The target is a bacterial protein containing a DUF3800 domain, and the sequence here may cover just one domain of it.

Target sequence: MLYLYLDESGDLGFDFVNKKPSNFFTVTILALMGSAANRSLINSVKNTIKRKLNKKSDMMELKGSKTSLGVLKYFYSQCKGIEFDIYSLTLNKKRLYAHLTKDKERVYNYVVRLAMDKIPLEAAHSRIYLVVDKSKARPEIAEFNSYIMRELKGRIDPKIPVDIYHYLSHESLGLQAVDIFCWGIFRKYEKRDMEWFNVFWKEKVRYDSVYLP

The binder is an antibody Fv, which starts as: VH: DVQLQESGPSLVKPSQTLSLTCSVTGDTSSYYEWSWIRKFPGNRLEYMGFVYLSVFAKYNPSLKSRISITRDTSKNQYYLDLNSVTTEDTATYYCANDYLDYWGQGTLVTVSA VL: DIVLTQSPATLSVTPGNSVSLSCRASQSVGTKIHWYQQKSHESPRLLIKYRSFLESGIPSRFSGSGSGTDFTLSINSVETEDFGMYFCQQSDSLLATFGGGTKLEIK

Here is the predicted structure of the unmutated complex.
Amino acid sequence: MLYLYLDESGDLGFDFVNKKPSNFFTVTILALMGSAANRSLINSVKNTIKRKLNKKSDMMELKGSKTSLGVLKYFYSQCKGIEFDIYSLTLNKKRLYAHLTKDKERVYNYVVRLAMDKIPLEAAHSRIYLVVDKSKARPEIAEFNSYIMRELKGRIDPKIPVDIYHYLSHESLGLQAVDIFCWGIFRKYEKRDMEWFNVFWKEKVRYDSVYLP
Amino acid sequence: DVQLQESGPSLVKPSQTLSLTCSVTGDTSSYYEWSWIRKFPGNRLEYMGFVYLSVFAKYNPSLKSRISITRDTSKNQYYLDLNSVTTEDTATYYCANDYLDYWGQGTLVTVSA
Amino acid sequence: DIVLTQSPATLSVTPGNSVSLSCRASQSVGTKIHWYQQKSHESPRLLIKYRSFLESGIPSRFSGSGSGTDFTLSINSVETEDFGMYFCQQSDSLLATFGGGTKLEIK
């Protein structure tokens, strides 16, 4: 069974004149093979929450934007022995036309497709689970699922089932795992800050690129 | 299923702009990229580029600033503009979908003085 | 740019015989090689996607194989309707590229 956890960092705002949107938009996919690896990743998130975030509020969640480099280092120490790979694509938003508000969900879907294009799905021989951070209304979820399913089914043995789930981050510890990695990659592009990226990239990042450089 | 049809002039003079339209009918809800491809005399295929919705386009570097691919969402049409044509731009021009599994019938464009 | 080199440029065959058409990529494209047939006065027709997946409605005498940079389209027991041009295409980059083609003609 192949588990794919998908998260994003940055925003899809394009009004650079009147607002302060991010310059980049990063999509990150964490890929794991097998239920044992997935269970180990989930346990690594639980251990990190318990040991490093302490029970100080009702927010018991691992989030890159709300945590420290020290927490990332601890989390990675818990999961670095697990077999997983990270695939990331970052959109340079300043290369797009302004006023893309009607199409920003489709821009999201395209960046996800480009990131998924680099995952070696053609070698898959078991069920694929894709877990996505829920940020879309129901019609947009249907369009995302149809678009991404067409990409996945075009590349794999048609007998392999594919499931797509949309969860809030507090509903999936796997989404919390990909969130902190996605934040580390986003910081490299948006803040030119390599400290977070350097913790995990050598062993875990299989693809990291900019679209529209 | 989708159906694509190219339309435009069959004869263009050197230094002018070649302008073609791709009209798309059928269920387009699953297709967000539309491509232009040309076949030269001698059977060589060249991928010219694509447009993704009305958001961005990407072009073959060999065509650089001469090419523009655009979309009119209200008409379900996609356009090719190729500036400063020469006789070397004589080809059959095709539009196609994102996976290149649906193609128009092609239109022959001759560039001659 | 990813360059695709097809060989031979022309292949003459007697119907009933089997043939293999070669496509070599200038760099690894994984399995992102697709094969097209184009007959006179027709648009290209997709035969095989992602190296080895036969497109719906294409006869089973067509098959694709290969690895790394070397890919092969095989036609078992060529039929008269199979004569025409054959192209490979890569989709590993956002901008597709095509091979130069192989003309399959009757001997």

The site is largely helical. One stretch carries R106, Y110, R113, L114, D117 and K118, and another carries E143, S146, Y147, R150, E151, G154 and R155. Loop residues such as L96, L100 and I156, along with Y211 on a strand, complete the surface.

Binder residues are always marked VH or VL, and unmarked residues belong to the target. Numbering runs sequentially along each chain rather than following an antibody scheme. All structures and binding effects here are computed, and none is measured. Each mutant is built on the best design so far, initially the starting Fv, and compared with it.

Is VH Y32->H worth making? Probably not, as binding is predicted to fall sharply. The CDR-H1 tyrosine hydrogen-bonds to E143 and lies against both E143 and Y147. Histidine is shorter and may not reproduce those contacts in this setting, though the mutant has no reliable modelled pose to confirm that.

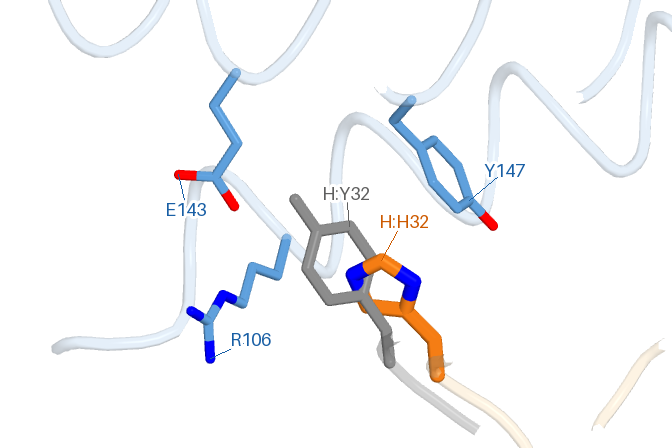
VH Y32->H near R106, E143 and Y147, with the old side chain in gray, the new one in orange and target residues in blue. Dashes in these pictures mark polar contacts in a single prediction; the discussion ignores those that don't recur across predictions.

What is the expected binding outcome of VH Y32->L + VL F53->R? Probably much weaker binding. Leucine lacks the ring and hydroxyl that VH Y32 presents to Y147 and E143, while arginine puts a charge where the CDR-L2 phenylalanine touches I156 and D157. The complex cannot be modelled with confidence, and the two effects cannot be separated.

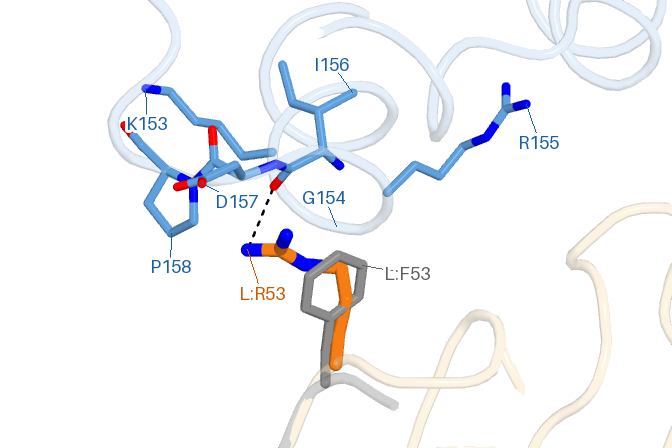
VL F53->R beside the target segment from K153 to P158.

Will VH V55->Y let the binder engage the target more strongly? No, far less strongly, according to the prediction. This CDR-H2 valine nestles among L96, L100 and V107, a hydrophobic patch suited to an aliphatic side chain. Tyrosine may simply be too bulky there, but its placement is too uncertain to show a clash.

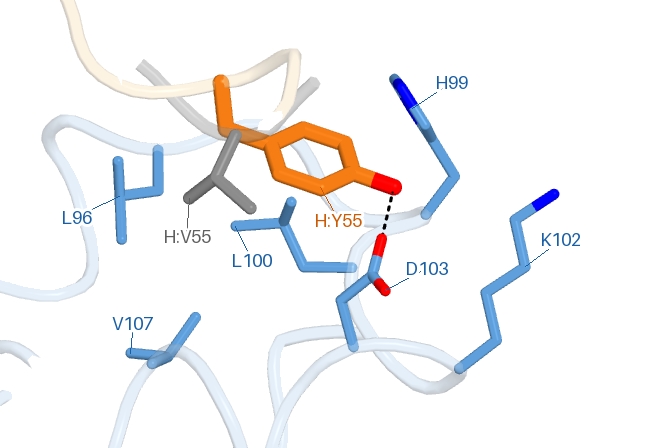
VH V55->Y near L96, L100, D103 and V107.

How does VH D98->E + VH Y99->Q + VL K49->Y rate as a modification? Most likely very harmful to predicted binding. In CDR-H3, VH D98 forms a salt bridge with R150, and VH Y99 rests against that arginine while hydrogen-bonding to E151. Glutamate keeps the charge but lengthens its reach, and glutamine gives up the ring. The framework residue VL K49 only grazes G154. Disturbed contacts around R150 are a plausible cause, although no dependable pose emerges.

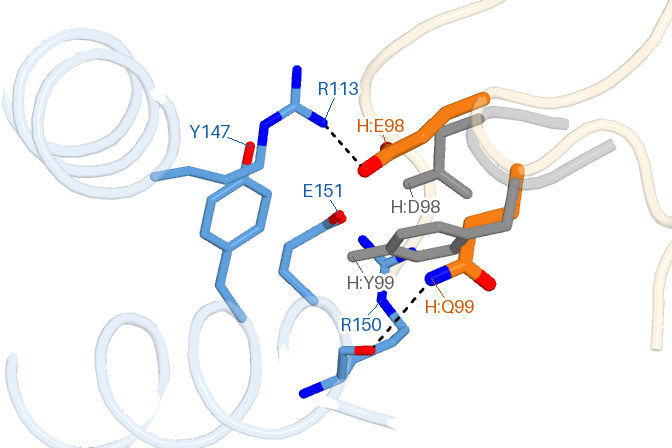
VH D98->E + VH Y99->Q with R113, Y147, R150 and E151.

Does the VH Y32->F + VH Y99->L + VL L94->I mutant gain or lose affinity? It is predicted to lose affinity. The VH substitutions remove the hydroxyls available to bond with E143 and E151, and the CDR-L3 substitution moves the branch point of a side chain touching L114 and Y211. The lost polar groups may matter, but the new contacts are unresolved and no single substitution can be blamed.

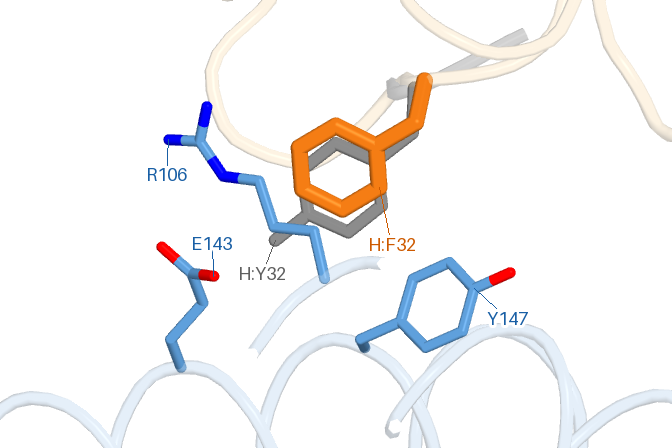
VH Y32->F with R106, E143 and Y147.

If the binder carries VH Y52->R + VH Y99->F + VL Y50->W, does it hold the target more firmly? No, it is expected to hold much less firmly. VH Y52 hydrogen-bonds to the backbone of R106 and lies against R106 and Y110, so arginine would bring like charges together. VH F99 cannot make the bond to E151, and VL W50 sets a larger ring against G154 and R155. Any of these could hurt, and the model settles on no trustworthy arrangement.

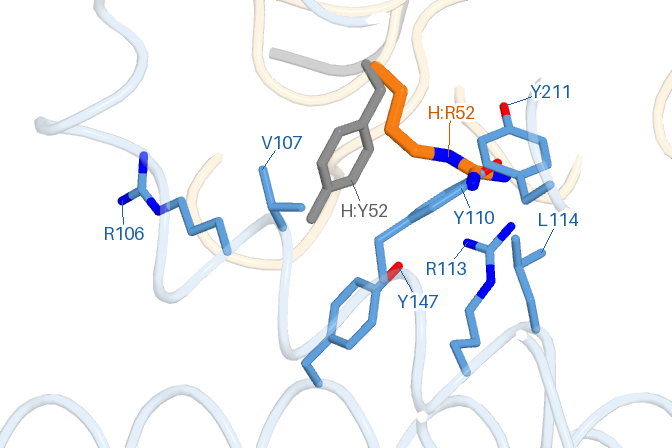
VH Y52->R, laid onto the earlier design's pose, near R106, Y110, R113 and Y147.

Would VH S30->F + VH Y32->F + VL S91->R pay off? Probably not, since a steep drop in binding is predicted. VH S30 bonds to R150 through backbone, which phenylalanine could in principle retain. VH F32 again lacks the hydroxyl for E143, and VL R91 is a long, charged replacement for a serine that just brushes D117. Without a credible pose, the cause remains open.

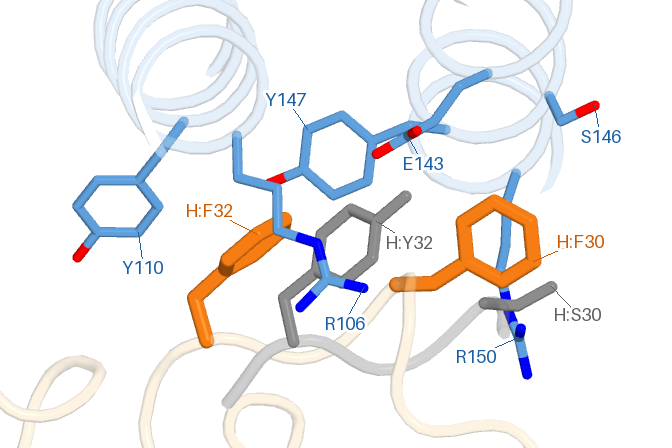
VH Y32->F + VH S30->F near E143, S146, Y147 and R150.

What is expected of VH S30->N? Probably improved binding. The backbone hydrogen bond to R150 stays, and asparagine adds a hydrogen bond to S146, which its longer polar side chain plausibly reaches more easily. Elsewhere, VL F53 picks up contact with R155. This mutant becomes the best design so far.

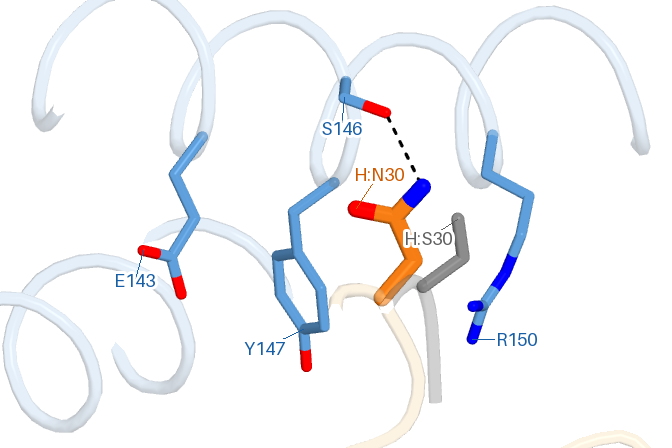
VH S30->N with E143, S146, Y147 and R150.

Will VH Y32->D + VL T31->E strengthen the interaction? No, it is predicted to become far weaker. VH Y32 now touches R106, E143 and Y147 and still bonds to E143, while VL T31 sits against E122. Each substitution therefore puts an acid next to a target acid. Repulsion is a reasonable inference, though there is no reliable structure to check it against.

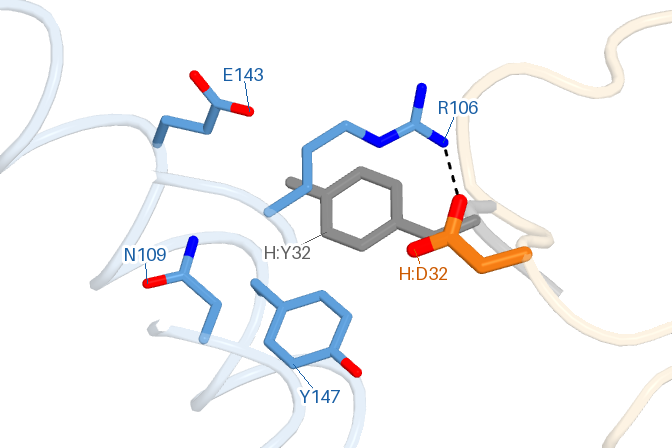
VH Y32->D near R106, N109, E143 and Y147.

How does VL F53->R rate on its own? Most likely neutral for predicted binding. Phenylalanine lies along R155, I156, D157 and P158. Arginine keeps the contact with I156 and hydrogen-bonds to the backbone from K153 to I156, apparently trading packing for polar contacts at little net gain. This suggests that VH Y32->L was the greater liability in their earlier pairing. The best design so far keeps its phenylalanine.

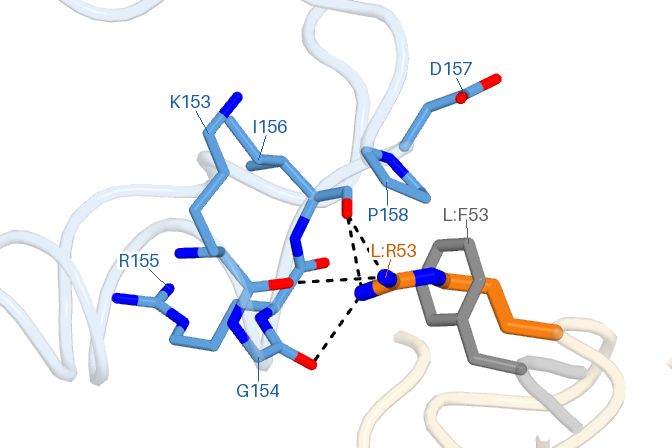
VL F53->R with K153, G154, R155, I156, D157 and P158.

Does the VH L53->Y + VH V55->I + VH K58->I mutant gain or lose affinity? It gains affinity in the prediction. Within CDR-H2, VH Y53 keeps the leucine's contact with R106 but not with D103. VH I55 stays on L100 and exchanges L96 and V107 for D103 and R106. VH I58 reaches Y211, where lysine had no lasting contact.

The effects spread: VH Y52 gains Y147, VH Y32 shifts from R106 to R150, and VH Y99 bonds to the backbone of R150. Meanwhile VH N30 loses its bond to S146, and VH Y31 eases off R150. Better hydrophobic fit may explain the gain, but the credit is shared, and all three substitutions are carried forward.

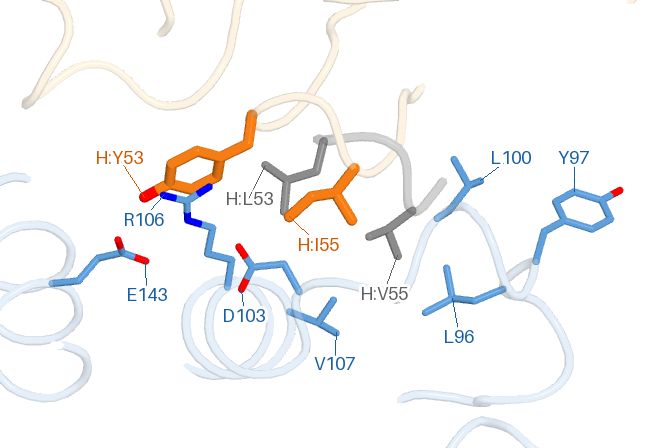
VH V55->I + VH L53->Y near L96, L100, D103, R106 and V107.

With VH Y31->I + VL T31->V + VL F53->R, does the binder hold on more firmly? Yes, the prediction is a firmer hold. VH I31 only skims R150, like the tyrosine before it, and VL V31 touches E122 as threonine did. VL R53 trades packing along R155 to D157 for a bond to the G154 backbone and contact with P158. VL K32 also loses its unfavorable closeness to K118, which may help. The arginine was neutral alone, and these contacts do not clearly identify the source of the gain. This is now the best design so far.

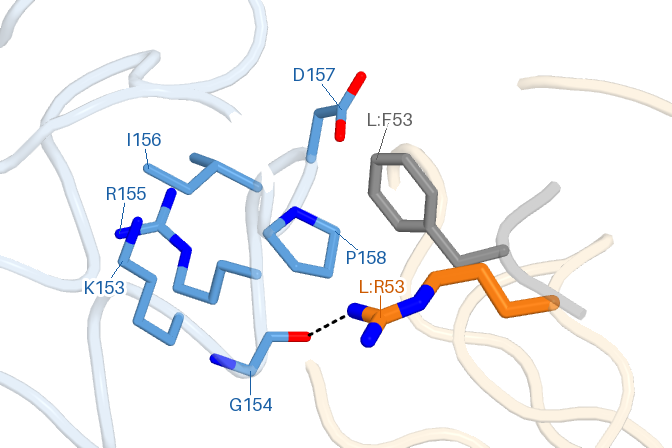
VL F53->R near G154, R155, I156 and P158.

Is VH N30->F + VH Y32->K worthwhile? Probably not, because binding is predicted to fall. VH F30 preserves the asparagine's backbone bond and packing with R150. VH K32 keeps Y147 but loses R150, and VH Y99 loses its hydrogen bonds to that arginine too. A positive charge near R150 may unsettle this cluster, although lysine is not tested alone.

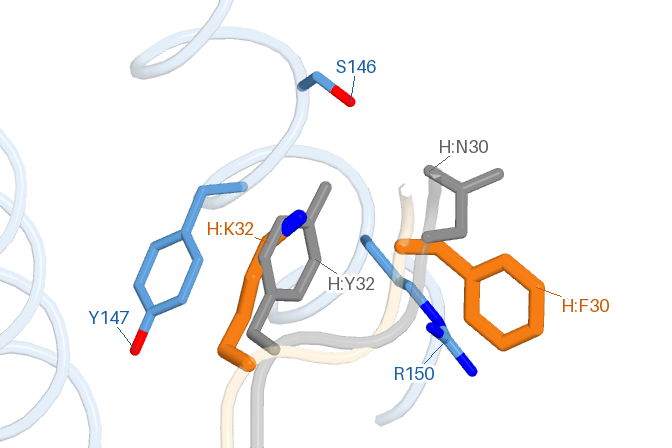
VH Y32->K + VH N30->F with S146, Y147 and R150.

What outcome is expected from VH N30->G + VH Y52->G + VH F56->L? Probably greatly diminished binding. Glycine strips away the VH Y52 ring that lies against R106, Y110 and Y147, and leucine shrinks the surface VH F56 offers to L96 and Y110. VH G30 also removes a side chain next to R150. Lost aromatic packing is a likely explanation, but the mutant cannot be placed with confidence.

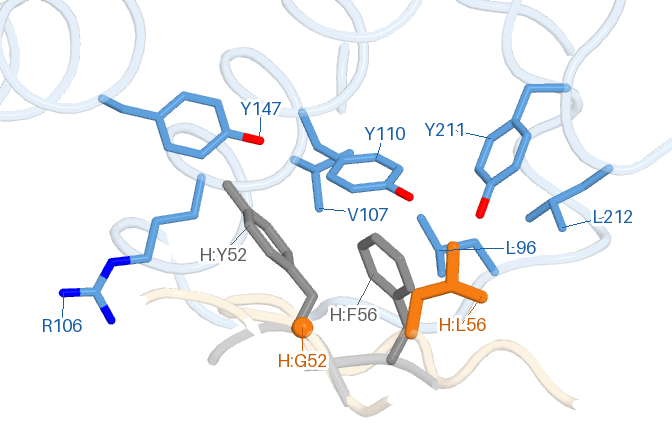
VH F56->L + VH Y52->G, laid onto the earlier design's pose, near L96, R106, Y110 and Y147.

Will VH N30->M + VH Y32->H + VL R53->K make the binder engage more strongly? No, about as strongly, by prediction. VH M30 retains the contacts with R150, and VH H32 lies against Y147 while hydrogen-bonding to R150. VL K53 leaves P158 and bonds to the backbone of G154 and I156. VL D92 gains a salt bridge with K118, but VH Y99 loses its bond to the R150 backbone.

Histidine was very costly in the starting Fv, so its effect seems to depend on context. By now the tyrosine it replaces no longer bonds to E143. The best design so far is unchanged.

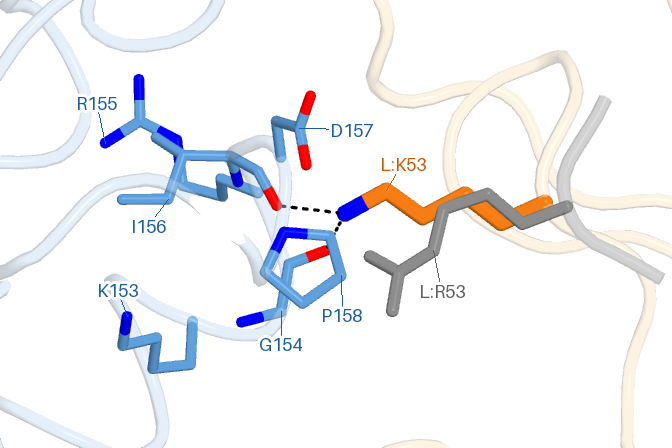
VL R53->K near G154, R155, I156 and P158.

How does VL R53->K + VL L94->P rate? Most likely beneficial to predicted binding. Lysine exchanges the arginine's contacts with G154 and P158 for hydrogen bonds to the backbone of R155 and I156. Proline settles against L114 and Y211, which leucine had come to touch only lightly, and VL D92 again gains the salt bridge with K118. Proline may steady CDR-L3 against this hydrophobic surface, though its contribution is not isolated. Both substitutions are kept.

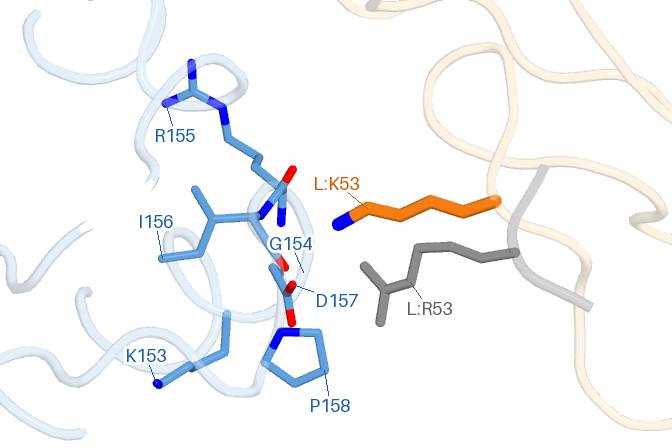
VL R53->K with R155, I156 and their neighbors from K153 to P158.

That mutant is the best design overall, with a confidently modelled interface and far better predicted binding than the starting Fv. Relative to the start, it carries VH S30->N + VH Y31->I + VH L53->Y + VH V55->I + VH K58->I + VL T31->V + VL F53->K + VL L94->P.

Final sequence: VH: DVQLQESGPSLVKPSQTLSLTCSVTGDTSNIYEWSWIRKFPGNRLEYMGFVYYSIFAIYNPSLKSRISITRDTSKNQYYLDLNSVTTEDTATYYCANDYLDYWGQGTLVTVSA VL: DIVLTQSPATLSVTPGNSVSLSCRASQSVGVKIHWYQQKSHESPRLLIKYRSKLESGIPSRFSGSGSGTDFTLSINSVETEDFGMYFCQQSDSPLATFGGGTKLEIK

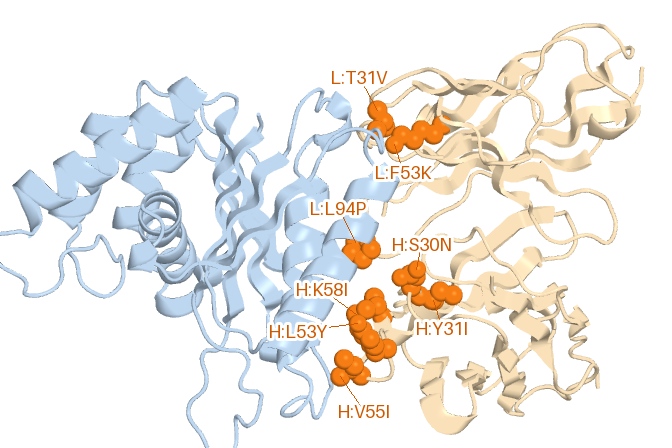
The whole final complex, with the target in pale blue, the binder in pale orange and side chains that differ from the start as orange spheres.

What does this target want from a binder? The predictions favor surrounding R150 with an acid at VH 98 and tyrosines at VH 32 and VH 99, the latter also bonding to E151. VH 30 contributes a backbone bond that survives several side chains, with asparagine the one that helps on its own. A second acid, VH E33, pairs with R113.

Around R106, Y110 and Y147, the favored designs keep aromatic rings, notably VH Y52 and VH F56, with VH F50 and VH Y53 alongside. Aliphatic side chains suit the nearby hydrophobic surface: isoleucine at VH 55 by L100, isoleucine at VH 58, which ends up against L212, and proline at VL 94 on L114 and Y211. VL Y50 covers G154 and R155, VL K32 bonds to the D117 backbone, and VL D92 pairs with K118. VL 53 accepts a ring or a basic hydrogen-bond donor.

The predictions argue against a bulky ring at VH 55 and, less directly because those substitutions come in groups, against charges at VH 32, an acid facing E122, and loss of the tyrosines at VH 52 and VH 99.